# Side-chain replacements in a nanobody against a fungal HMG box protein

The starting design was a nanobody (VHH) modelled against a largely helical surface of a fungal HMG box domain-containing protein.

Target sequence: MPKDETKRPRDRKKKDPNAPKRAMSAYMFFANEQRETVREENPGIAFGQVGKVLGEKWRALTTEEKAPYEKMAQDDKKRYEADKAKYNGTV

Starting nanobody: EVQLVESGGGLVQPGRSLTLSCAASGFTGGIMYMGWYRQAPGKQRELVAAIRILRIKYADSVKGRFTISRDNAKNSIYLQMNSLRPEDTALYYCAAKEFYNPDKRYWGQGTQVTVSS

Modelled complex:
């Protein structure tokens, strides 16, 4: 929640189709991969409860099991910084 | 453009083995998972095997007979099908999802496996 929101119009940044996609966290990679599985294993699960189950599954992973997702997040941060530099540097 | 290209289908006798291959190309984001589905005449398409980051999942009907594997260097998956039965006869589809579009599933055109005679 940047304290600069009044200096940069959020609507302009959010609506620009050329703006780079924000970097995804390790948890976001895990959650996107596992959401379908959680719904399949829990038929009829309420929409709001899917996130709770995903969070519980994430916290139960070992450090070794989290490592590939952490690697993905590190690589995506590098992708985002590169994309952001190109996007801003053409001004 | 995203493409999934299956190969390796054919006609085989019961009890024999067959290997399916699927090569993925055109994905700009990471591939979240790849897998095999099949559809027999008059039946709904069903999951056969999927390979994700940490886990492999098999349909109960193929456990112990089929093995999915992945070659990350080639963005390819394989399905080793042993002890084939007439009930395994189906059109086999490769499927994949990528991380940046988690709601979109991509499909190949399918490869026919027929277990007969």

Residues are numbered sequentially along each chain, without an antibody numbering scheme. All structures and effects on binding were computed, and none was checked by experiment.

In CDR2, Ile53 lay against target Glu33, Pro68, Tyr69 and Met72, and Leu54 against Leu61, Glu65 and Tyr69. In CDR3, Phe99 met target Phe29 and Met72, Tyr100 reached Lys21, Met24 and Asp76, and Pro102 rested on Asn32. Met32 of CDR1 touched target Asn32 and Glu33. Binder Arg52, Lys97 and Arg105 formed salt bridges with target Glu36, and Lys57 formed one with Glu40.

Each mutant was made from and compared with the reference, the best design up to that point, which changed only when predicted affinity rose.

## Lys97Tyr

Replacing Lys97 in CDR3 with tyrosine lowered predicted affinity. The lysine had paired with target Glu36, which a neutral ring cannot do by charge. That loss was a plausible cause, although the mutant could not be placed reliably on the target.

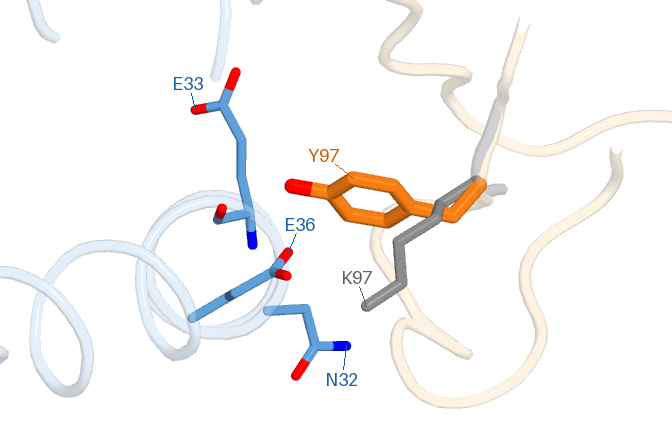
Lys97Tyr laid onto the earlier design's pose, with the old side chain in gray, the new one in orange and target Asn32, Glu33 and Glu36 in blue. Only one of the repeated predictions is pictured each time, with dashes for its possible hydrogen bonds; the text follows the consensus of the predictions, so the two can differ.

## Tyr100Asp

The Tyr100Asp mutant had about the same predicted affinity as the reference. The short aspartate made no lasting contact, giving up the ring's packing against target Lys21, Met24 and Asp76 and its hydrogen bond to Asp76. Those interactions apparently contributed little.

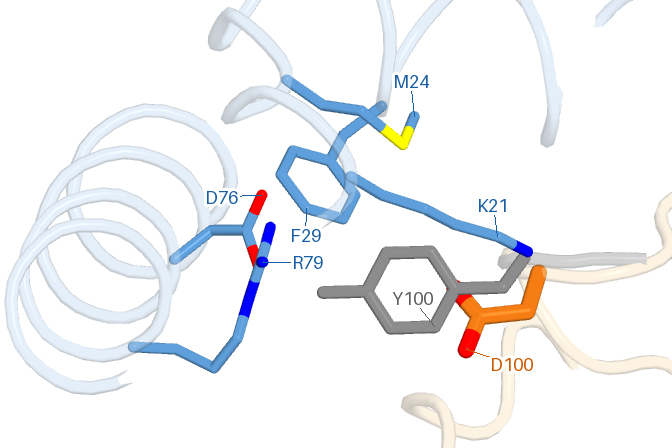
Tyr100Asp beside target Lys21, Met24, Phe29, Asp76 and Arg79.

## Ile53Phe

Predicted affinity was far lower with phenylalanine at position 53. Isoleucine had fitted among target Glu33, Pro68, Tyr69 and Met72, with a backbone hydrogen bond to Glu33. The mutant had no dependable binding pose, possibly because the ring was too large for this space.

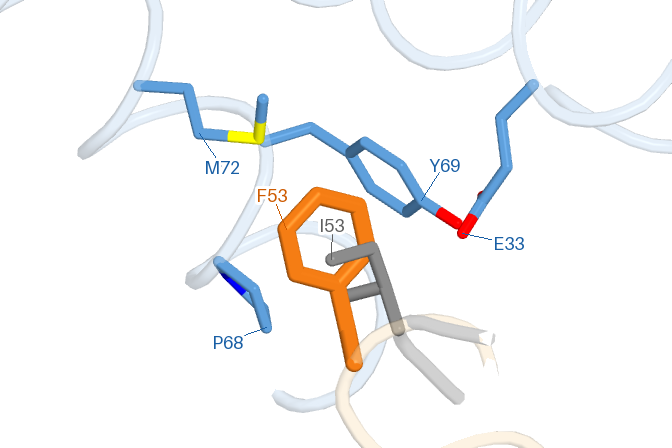
Ile53Phe with target Glu33, Pro68, Tyr69 and Met72.

## Ile53Thr

Threonine at the same position gave higher predicted affinity, and this mutant became the reference. Thr53 kept the backbone hydrogen bond and the packing against target Pro68, Tyr69 and Met72, while adding a hydrogen bond to Glu33. Threonine is branched like isoleucine but carries a hydroxyl, which probably suited a hydrophobic patch with an acidic edge.

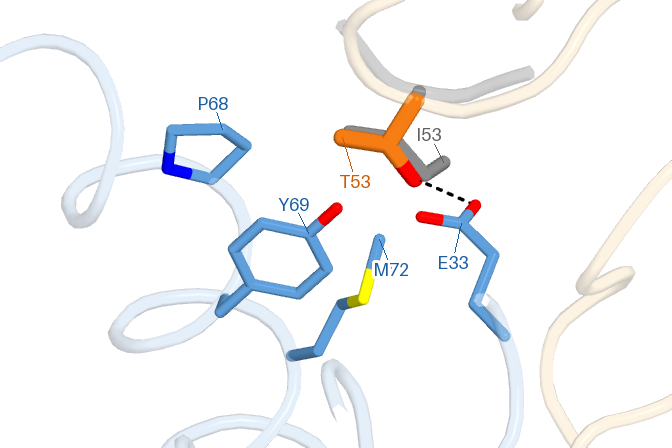
Ile53Thr among target Glu33, Pro68, Tyr69 and Met72.

## Lys57Asn

The CDR2 replacement Lys57Asn left predicted affinity essentially unchanged. The salt bridge to target Glu40 disappeared and asparagine formed no stable contact in its place, suggesting that this charge pair was dispensable.

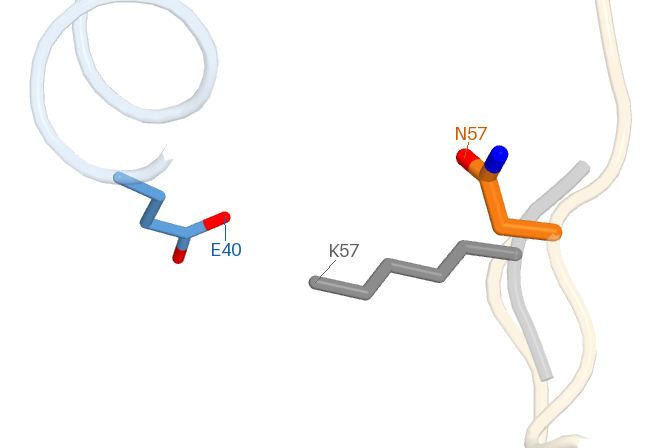
Lys57Asn and target Glu40.

## Tyr100Arg

Tyr100Arg raised predicted affinity and was carried forward. In the reference, Tyr100 touched only target Lys21. Arginine lay against Lys21 and Met24, hydrogen-bonded to the backbone of Arg22 and formed a salt bridge with Asp76. Its reach and positive charge appeared to outweigh any repulsion from nearby target Arg79.

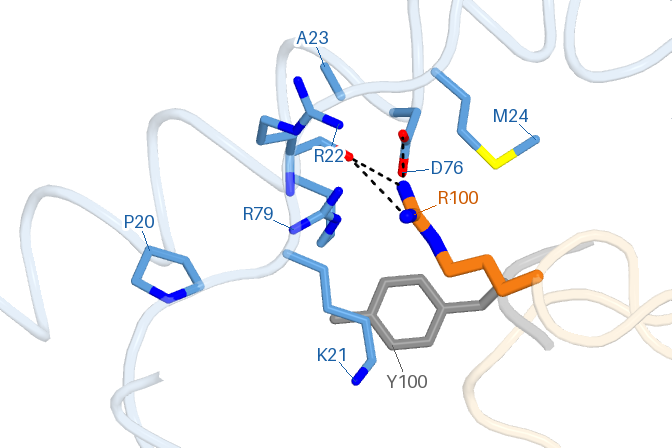
Tyr100Arg with target Lys21, Arg22, Met24, Asp76 and Arg79.

## Phe99Leu

With leucine in place of Phe99, predicted affinity was lower. Leucine still met target Phe29 and Met72 but lost the contact with Glu33 and the backbone hydrogen bond to Asn32 that Phe99 made in this reference. Elsewhere, binder Arg52 lost its salt bridge to Glu36, while Arg100 gained packing against Asp76. The smaller side chain may have seated the loop less well.

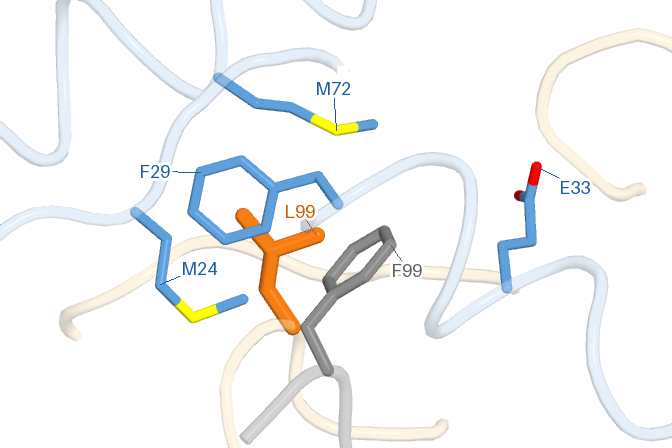
Phe99Leu near target Met24, Phe29, Glu33 and Met72.

## Ile31Met, Arg52Gly and Lys97Arg

A mutant combining Ile31Met, Arg52Gly and Lys97Arg had higher predicted affinity and became the reference. Position 31 in CDR1 made no persistent contact before or after. Gly52 gave up a salt bridge to target Glu36 and only grazed Glu33, where arginine had packed. Arg97 preserved its position's salt bridge to Glu36 and also packed against that residue. Less crowding of positive charges around Glu36 might have helped, but no single replacement could be credited.

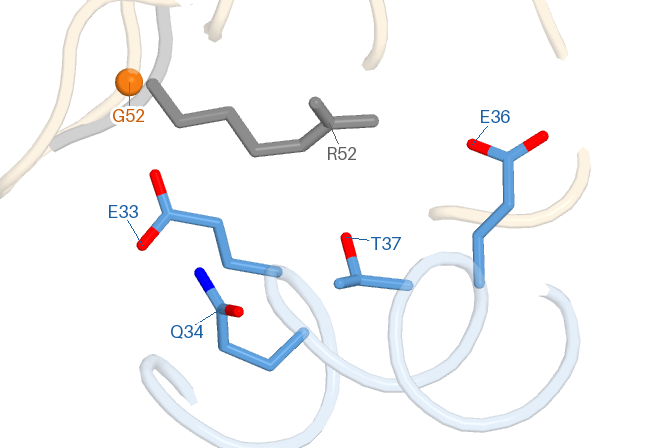
Arg52Gly with target Glu33, Gln34, Glu36 and Thr37.

## Gly29Phe, Gly30Tyr and Thr53Ile

Together, Gly29Phe, Gly30Tyr and Thr53Ile lowered predicted affinity sharply. Two CDR1 glycines without stable target contacts became bulky aromatics, and position 53 lost the hydroxyl suited to target Glu33. No reliable pose emerged, so the contacts could not show which change was responsible.

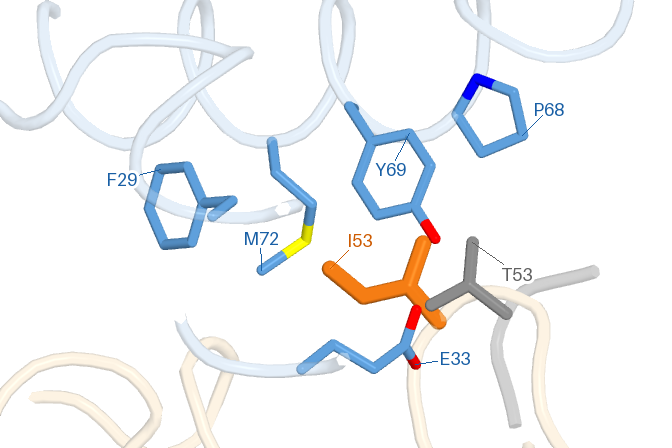
Thr53Ile with target Phe29, Glu33, Pro68, Tyr69 and Met72.

## Phe99Leu, repeated

On the reference now carrying Met31, Gly52 and Arg97, Phe99Leu made little difference to predicted affinity and was not kept. Leucine this time retained the contacts with target Phe29, Glu33 and Met72 and the backbone hydrogen bond to Asn32. Binder Met31, Lys57 and Arg97 gained contacts with target Met72, Glu40 and Asn32, respectively, while Arg100 lost those with Lys21 and Arg22. The cost of leucine thus seemed to depend on the surrounding binder sequence.

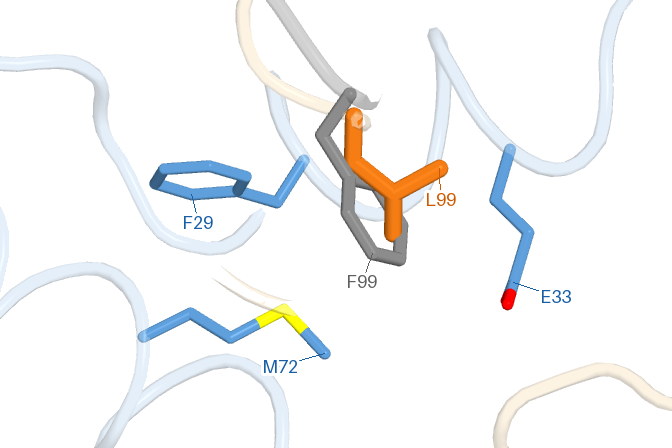
Phe99Leu beside target Phe29, Glu33 and Met72.

## Gly30Tyr

Predicted affinity stayed about level with Gly30Tyr alone, so glycine remained. Where glycine had made no regular contact, tyrosine lay against target Phe29, Met72 and Asp75 and hydrogen-bonded to Asp75. The contacts did not explain why this brought no gain.

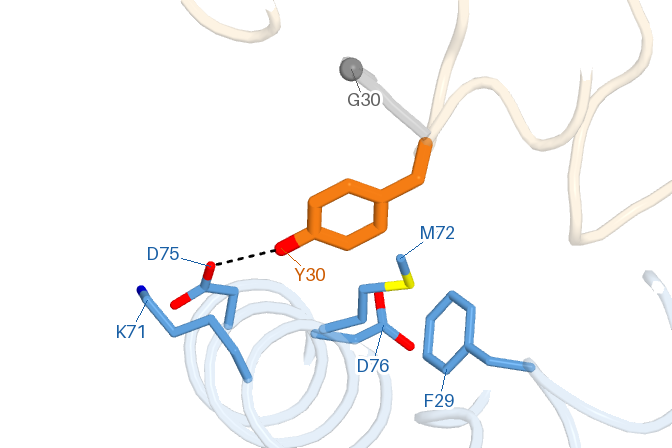
Gly30Tyr with target Phe29, Lys71, Met72, Asp75 and Asp76.

## Pro102Lys

The CDR3 mutant Pro102Lys had lower predicted affinity. Proline had rested on target Asn32, whereas lysine only brushed Arg35, a residue of like charge. Binder Arg97 and Phe99 gained contacts with Asn32, but Phe99 lost Met72. The rigid proline may have held the loop in a favorable shape.

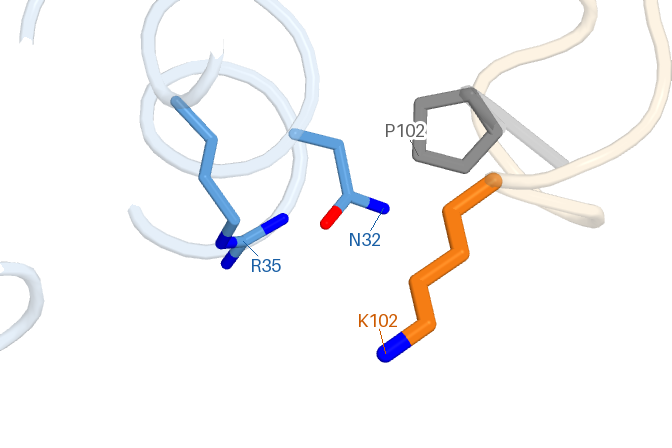
Pro102Lys near target Asn32 and Arg35.

## Arg55Gln

Exchanging Arg55 in CDR2 for glutamine had no appreciable effect on predicted affinity. Arginine had no steady partner and glutamine made only a glancing contact with target Gln34, consistent with a peripheral position.

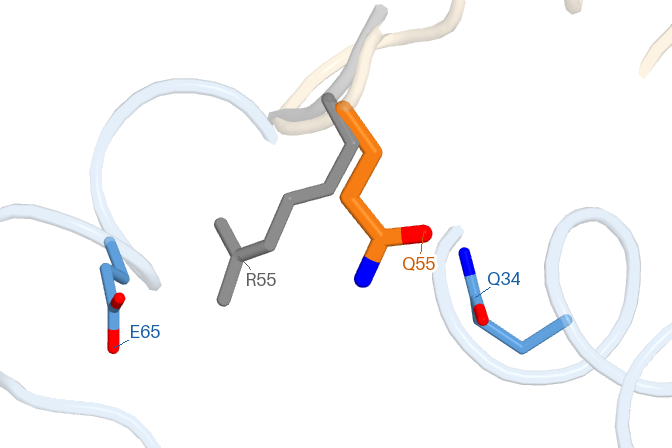
Arg55Gln with target Gln34 and Glu65.

## Phe99Trp

Predicted affinity was higher with Phe99Trp, which entered the reference. Tryptophan kept the packing against target Phe29, Glu33 and Met72 and the backbone hydrogen bond to Asn32, while binder Arg97 gained a hydrogen bond to the backbone of Glu33. The larger ring probably covered the same patch more fully, consistent with the smaller leucine never having helped.

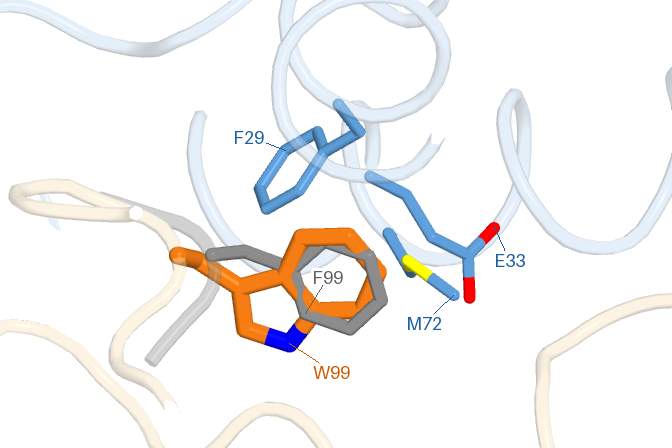
Phe99Trp against target Phe29, Glu33 and Met72.

## Gly30Tyr, repeated

Introduced alongside Trp99, Gly30Tyr gave far lower predicted affinity. Tyrosine again met target Met72 and hydrogen-bonded to Asp75, but no longer reached Phe29. Binder Arg97 lost its bond to the Glu33 backbone, and Lys57 gained a salt bridge with Glu40. Tyr30 and Trp99 may have competed for the surface around target Phe29 and Met72, although these modest shifts did not fully explain so large a drop.

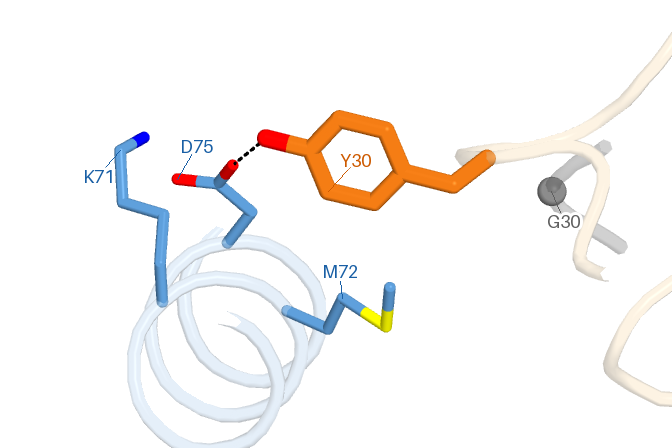
Gly30Tyr with the old binder laid onto the new pose, beside target Lys71, Met72 and Asp75.

## Thr53Ala

Shortening Thr53 to alanine made predicted affinity much lower. Threonine had hydrogen-bonded to target Glu33 and packed against Pro68, Tyr69 and Met72, whereas the mutant could not be positioned with confidence. Alanine lacks both the hydroxyl and the branched shape, and was probably too small for the site.

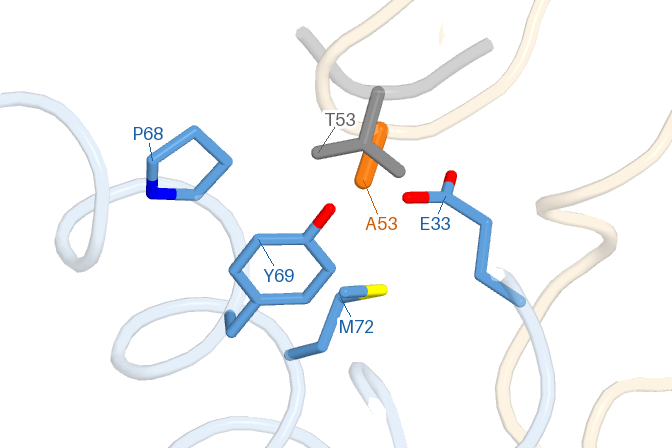
Thr53Ala with target Glu33, Pro68, Tyr69 and Met72.

## The final design and the target's preferences

The best design overall carried Ile31Met, Arg52Gly, Ile53Thr, Lys97Arg, Phe99Trp and Tyr100Arg. Its predicted affinity was far higher than that of the starting nanobody, and its interface was modelled with confidence.

Final nanobody: EVQLVESGGGLVQPGRSLTLSCAASGFTGGMMYMGWYRQAPGKQRELVAAIGTLRIKYADSVKGRFTISRDNAKNSIYLQMNSLRPEDTALYYCAAREWRNPDKRYWGQGTQVTVSS

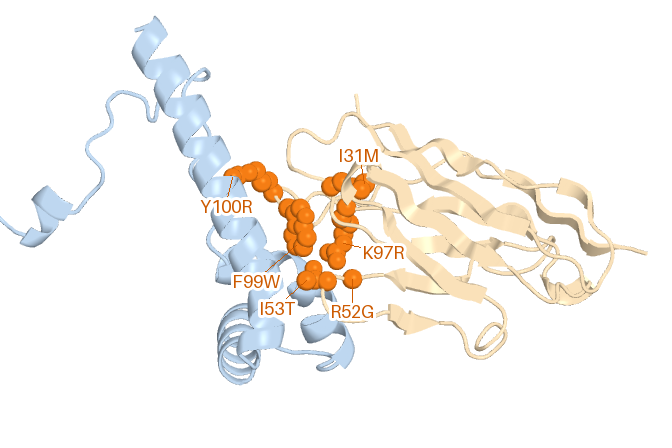
The whole final complex, with the target in pale blue, the binder in pale orange and side chains that differ from the start as orange spheres.

The predictions favored a small, branched hydrogen-bonding residue at binder position 53, where threonine joined target Glu33 to the patch of Pro68, Tyr69 and Met72. They also favored a large aromatic at 99 over target Phe29, Glu33 and Met72, arginine at 100 between the Arg22 backbone and Asp76, and proline at 102 against Asn32. A positive side chain at 97 appeared to suit target Glu36. Binder Met32, Leu54 and Arg105 completed the interface but were never varied, while positions 55 and 57 tolerated neutral polar replacements.

The predictions disfavored phenylalanine or alanine at 53, tyrosine at 97, lysine at 102, and tyrosine at 30 together with Trp99. Leucine at 99 was at best neutral. Added contacts did not always raise predicted affinity, and a replacement tolerated in one reference could be costly in another.